The target was a type II toxin-antitoxin system RelE/ParE family toxin from Parabacteroides.

Target sequence: MVNARAIIWDEEVLQELEEIADFYDERNGNTRYSSYLLNKFRETIKQAVSFPLSGKATEYPHLRYLIAVPEYSLFYHYSDELITILVLWDNRRNQERLAYTLRNQDPQYLNEPTVPYEKQTSSTNVKD

Starting minibinder: MKESTKEKLRKEFKAQIEEDVKGVRPRFQEKARKKALEKMEKLLDEGVKKDISEEKVKRKFDSVLMRVIDGGEYLSPEDNEEKKQ

All structures and outcomes here were computed, and none was confirmed by experiment.

The first variant, E55M, was flagged for a predicted loss of affinity and was dropped. In binder helix 3, Glu55 had rested against target Asn30 and Thr31, hydrogen bonding to the side chain and backbone of Thr31. Methionine cannot replace those bonds, which may explain the loss, although its own placement was uncertain.

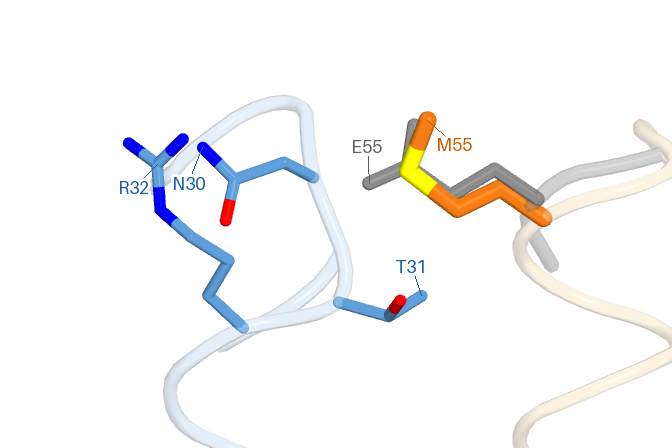
E55M beside target Asn30, Thr31 and Arg32, with the old side chain gray, the new one orange and the target residues blue. Throughout, dashed lines are the polar contacts of just the one model drawn; the text goes by what most predictions agree on, which may be fewer bonds.

With K56E, predicted binding went down. Binder Lys56, in helix 3, had formed a salt bridge with target Asp22. The variant gave no reliable structure, but reversing the charge probably turned an attraction into a repulsion.

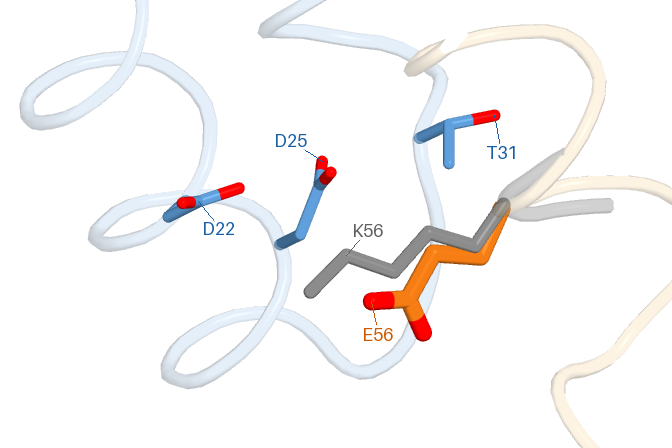
K56E with target Asp22, Asp25 and Thr31.

K60R seemed to hurt modelled binding. Lys60 in binder helix 3 had paired with target Glu18 and Asp22. Arginine keeps the charge, so its broader tip may have fitted less well, but the variant was not placed securely enough to tell.

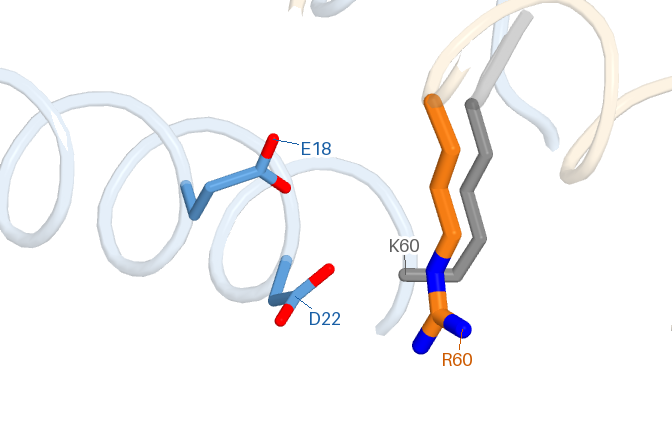
K60R with target Glu18 and Asp22.

E82D registered as making little difference to predicted affinity. Binder Glu82, in helix 4, had no consistent partner on the target, and the position of the aspartate was unresolved. Shortening an unengaged side chain presumably changed little.

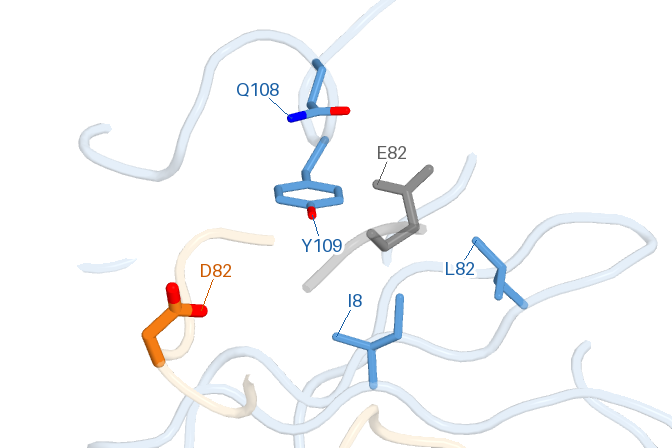
E82D laid onto the earlier design's pose, with target Ile8, Leu82, Gln108 and Tyr109.

Computed binding fell with E55Y. Like methionine, tyrosine yielded no trustworthy arrangement and removed the binder carboxylate that had bonded to target Thr31. Together, these variants suggested that greater hydrophobic surface could not stand in for that polar interaction.

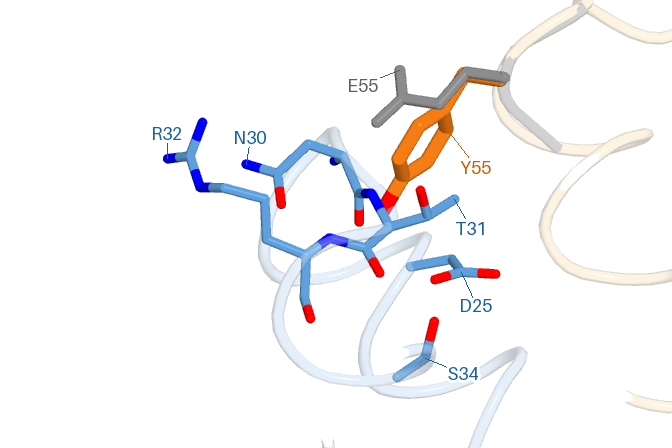
E55Y laid onto the earlier design's pose, with target Asn30, Thr31 and their neighbors.

E82V looked neutral for predicted binding. The binder's new valine lay against target Gln108, whereas glutamate had made no lasting contact, but this apparently added little. The starting sequence remained the best design so far.

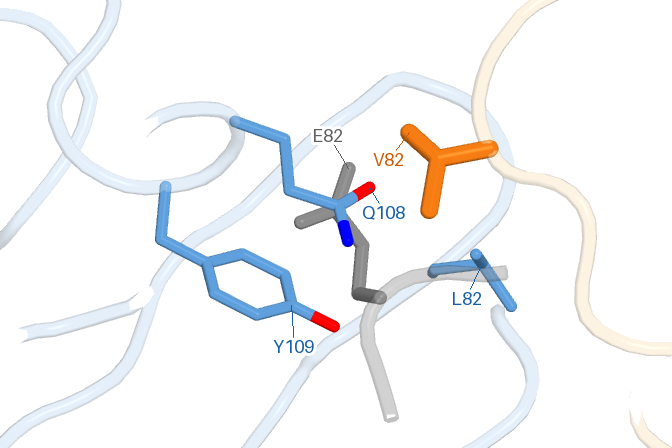
E82V with target Leu82, Gln108 and Tyr109, the old binder laid onto the new pose.

M66L was flagged for a predicted affinity gain and became the best design so far. Met66 in binder helix 3 had packed against target Trp9, Leu38 and Arg42. Leucine kept Trp9 and Arg42 but exchanged Leu38 for Leu17, while binder Lys56 gained a salt bridge to target Asp25. A branched, less flexible side chain probably suited this largely hydrophobic patch better.

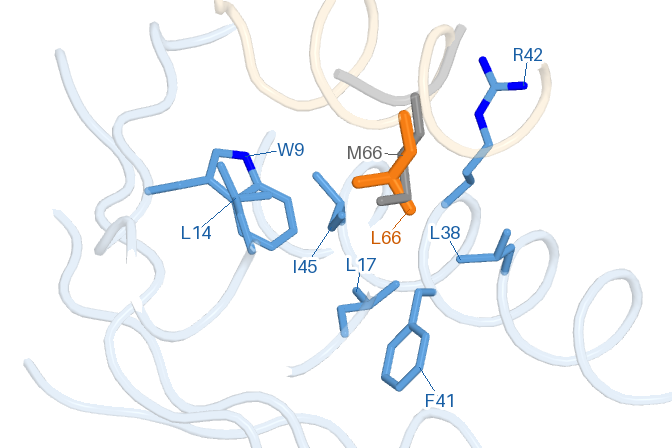
M66L among target Trp9, Leu17, Leu38, Arg42 and nearby residues.

Predicted binding rose when N80I was added, making M66L+N80I the best design so far. At this position in binder helix 4, asparagine and isoleucine both touched target Ile8, but isoleucine plausibly gave it a better, nonpolar partner. Binder Arg25 and Lys83 also gained salt bridges to target Glu81, so the benefit may not have been entirely local.

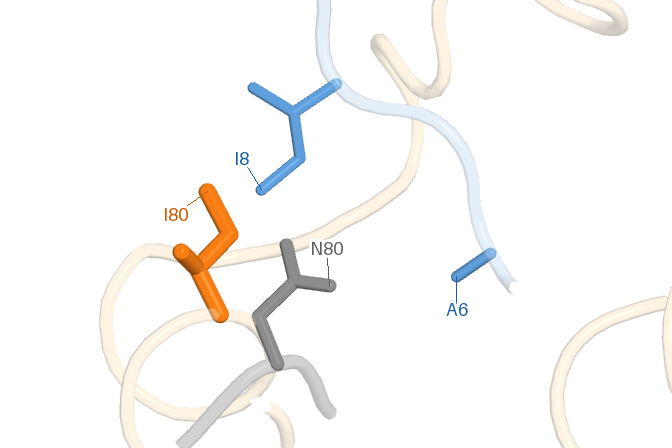
N80I with target Ala6 and Ile8.

L65V appeared to leave modelled binding about the same and was not kept. Leucine and valine, in binder helix 3, both only grazed target Arg42, so there was probably little to lose. Elsewhere, binder Arg25 met target Val2 and binder Lys83 met target Leu82, while binder Asp70 lost a backbone hydrogen bond to target Trp9.

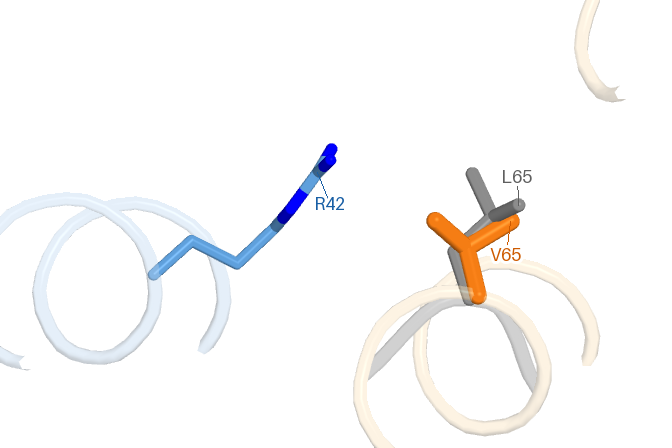
L65V beside target Arg42.

S63D was marked by a large predicted loss of affinity. Ser63 in binder helix 3 had hydrogen bonded to target Glu18. No dependable structure emerged for the variant, but placing a negative charge directly beside that glutamate was the likely problem.

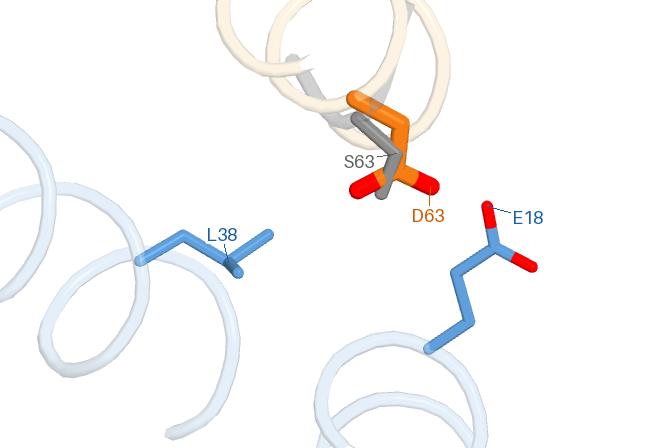
S63D with target Glu18 and Leu38.

Computed binding stayed put with G71N, so glycine was retained. Gly71 in binder helix 3 had only brushed target Ile7, Ile8 and Trp9, whereas asparagine leaned on Trp9 and hydrogen bonded to its backbone. Losses elsewhere may have cancelled this gain: binder Lys56, Leu66 and Lys83 let go of target Asp25, Leu17 and Glu81, respectively.

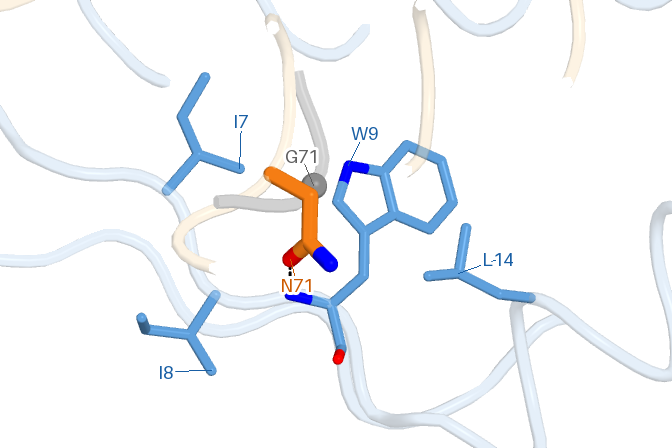
G71N with target Ile7, Ile8, Trp9 and Leu14.

R25N seemed neutral in the binding prediction and was set aside. Arg25, in a binder loop, had formed a salt bridge with target Glu81, while asparagine merely skimmed target Val2 and Asn3. Either the bridge was worth little, or a new contact between binder Lys84 and target Leu82 compensated.

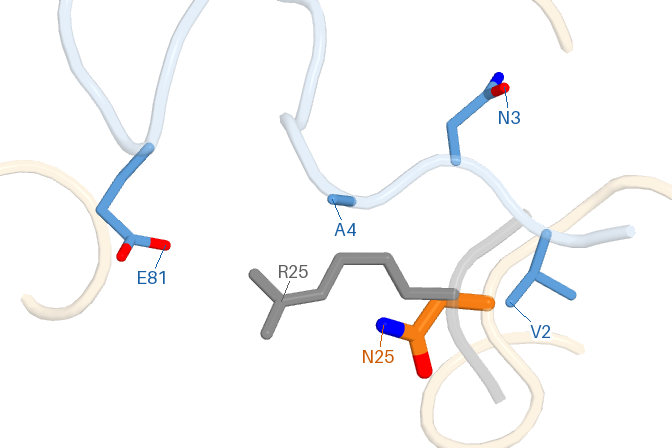
R25N with target Val2, Asn3, Ala4 and Glu81.

D62L registered a predicted gain in affinity and joined M66L+N80I in the best design so far. Asp62 in binder helix 3 had scarcely reached target Ser35 and Leu38, but leucine settled against both and against Asn39. Covering Leu38 with a nonpolar side chain instead of a charge probably helped. Binder Arg59, Leu65 and Lys83 also gained packing against target Ser35, Arg42 and Leu82, respectively.

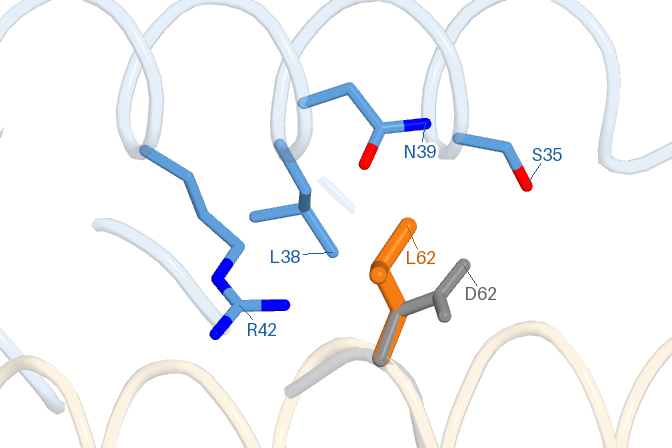
D62L with target Ser35, Leu38, Asn39 and Arg42.

With S63M, predicted binding held steady, and serine stayed. Methionine traded the hydrogen bond to target Glu18 for packing against Glu18 and Leu38. Binder Gly23 lost its backbone bond to target Asn3, and binder Arg25 its bridge to target Glu81. The serine's hydrogen bond thus seemed replaceable, which pointed to charge as the trouble with aspartate.

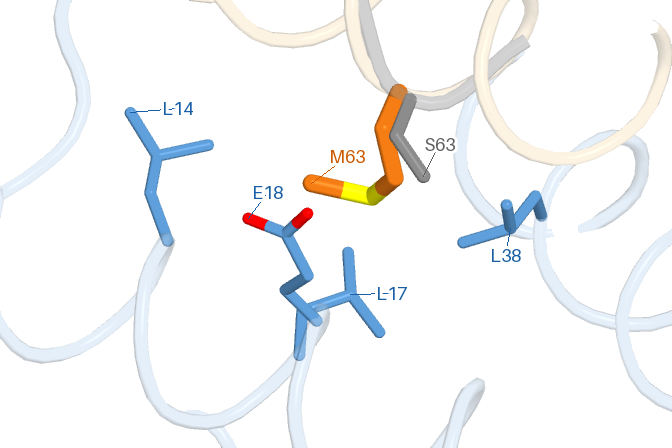
S63M with target Leu14, Leu17, Glu18 and Leu38.

K83L seemed to help modelled binding and was carried into the best design so far. Lys83 in binder helix 4 had bridged to target Glu81 and rested on target Leu82, whereas leucine made only glancing contact with these and Ala6. Binder Lys84 picked up target Leu82, but binder Gly23, Pro26 and Arg59 lost contacts with target Asn3, Val2 and Ser35, respectively. These changes did not readily explain the improvement.

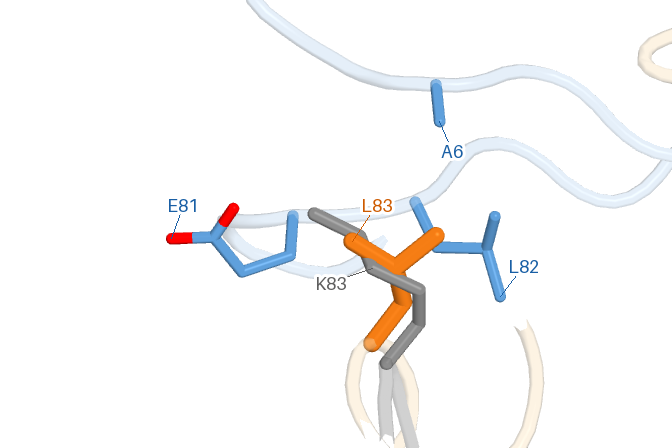
K83L with target Ala6, Glu81 and Leu82.

R59H was flagged for a large drop in predicted affinity. Arg59 in binder helix 3 had formed salt bridges with target Glu18, Asp22 and Asp25 while lying against Thr31 and Ser34. Histidine kept that packing and hydrogen bonded to target Ser34 and Ser35, but was probably too short and too weakly charged to serve the acidic cluster. Binder Glu55 also lost its hold on target Asn30 and Thr31. New links from binder Gly23 to target Asn3 and binder Arg67 to target Glu18 did not make up the difference.

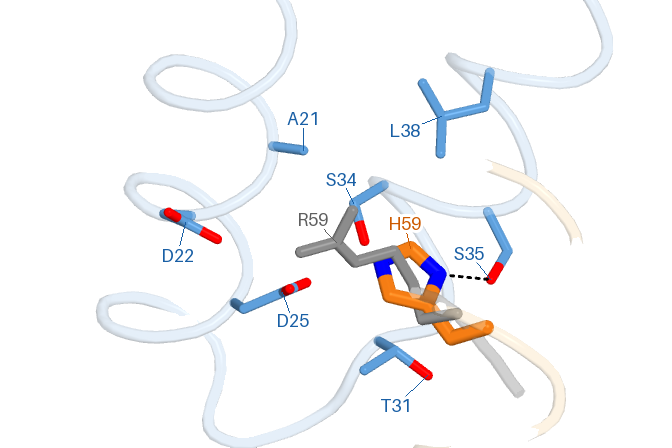
R59H with target Asp22, Asp25, Thr31, Ser34, Ser35 and their neighbors.

Predicted binding hardly moved with D20I, which was not kept. Asp20 in binder helix 1 had formed a salt bridge with target Arg42, which isoleucine only brushed. Binder Leu62 and Leu65 lost packing against target Asn39 and Arg42, respectively, while binder Arg25 gained a hydrogen bond to the backbone of target Ala4. This salt bridge therefore appeared dispensable.

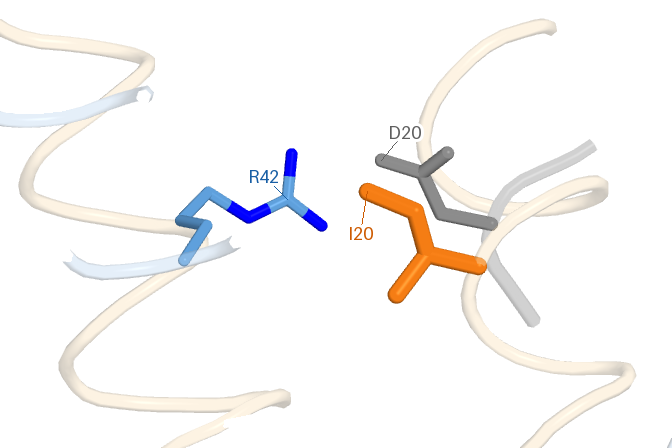
D20I beside target Arg42.

The best design overall was D62L+M66L+N80I+K83L. It had a confidently modelled interface and was predicted to bind far better than the start.

Its sequence: MKESTKEKLRKEFKAQIEEDVKGVRPRFQEKARKKALEKMEKLLDEGVKKDISEEKVKRKFLSVLLRVIDGGEYLSPEDIEELKQ

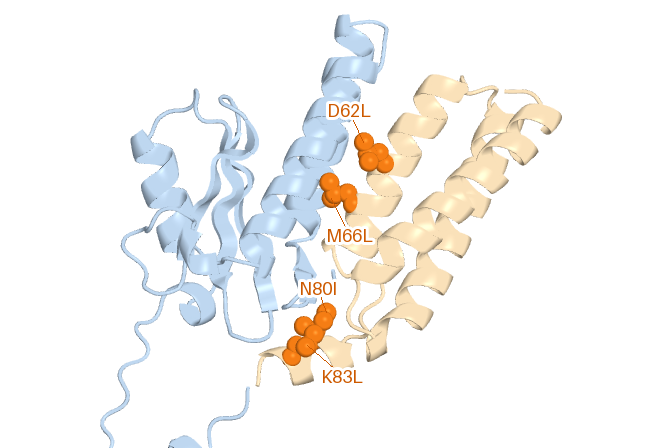
The whole final complex, with the target pale blue, the binder pale orange and the side chains of D62L+M66L+N80I+K83L as orange spheres.

For this target, the predictions favored an interface carried mainly by binder helix 3. Its polar part called for Arg59, Lys56 and Lys60 facing the target's acidic Glu18, Asp22 and Asp25, and for binder Glu55 bonding to target Thr31. Its nonpolar part did best with leucine at binder position 62, against target Leu38, and at binder position 66, against target Trp9 and Leu17. In binder helix 4, the predictions preferred Ile80 on target Ile8 and, for unclear reasons, leucine at position 83.

Binder positions 20, 25, 65, 71 and 82 tolerated the mutations tried without benefiting, as did position 63 with methionine. The predictions argued against acidic side chains at binder positions 56 and 63, histidine at 59, methionine or tyrosine at 55, and even the charge-preserving arginine at 60.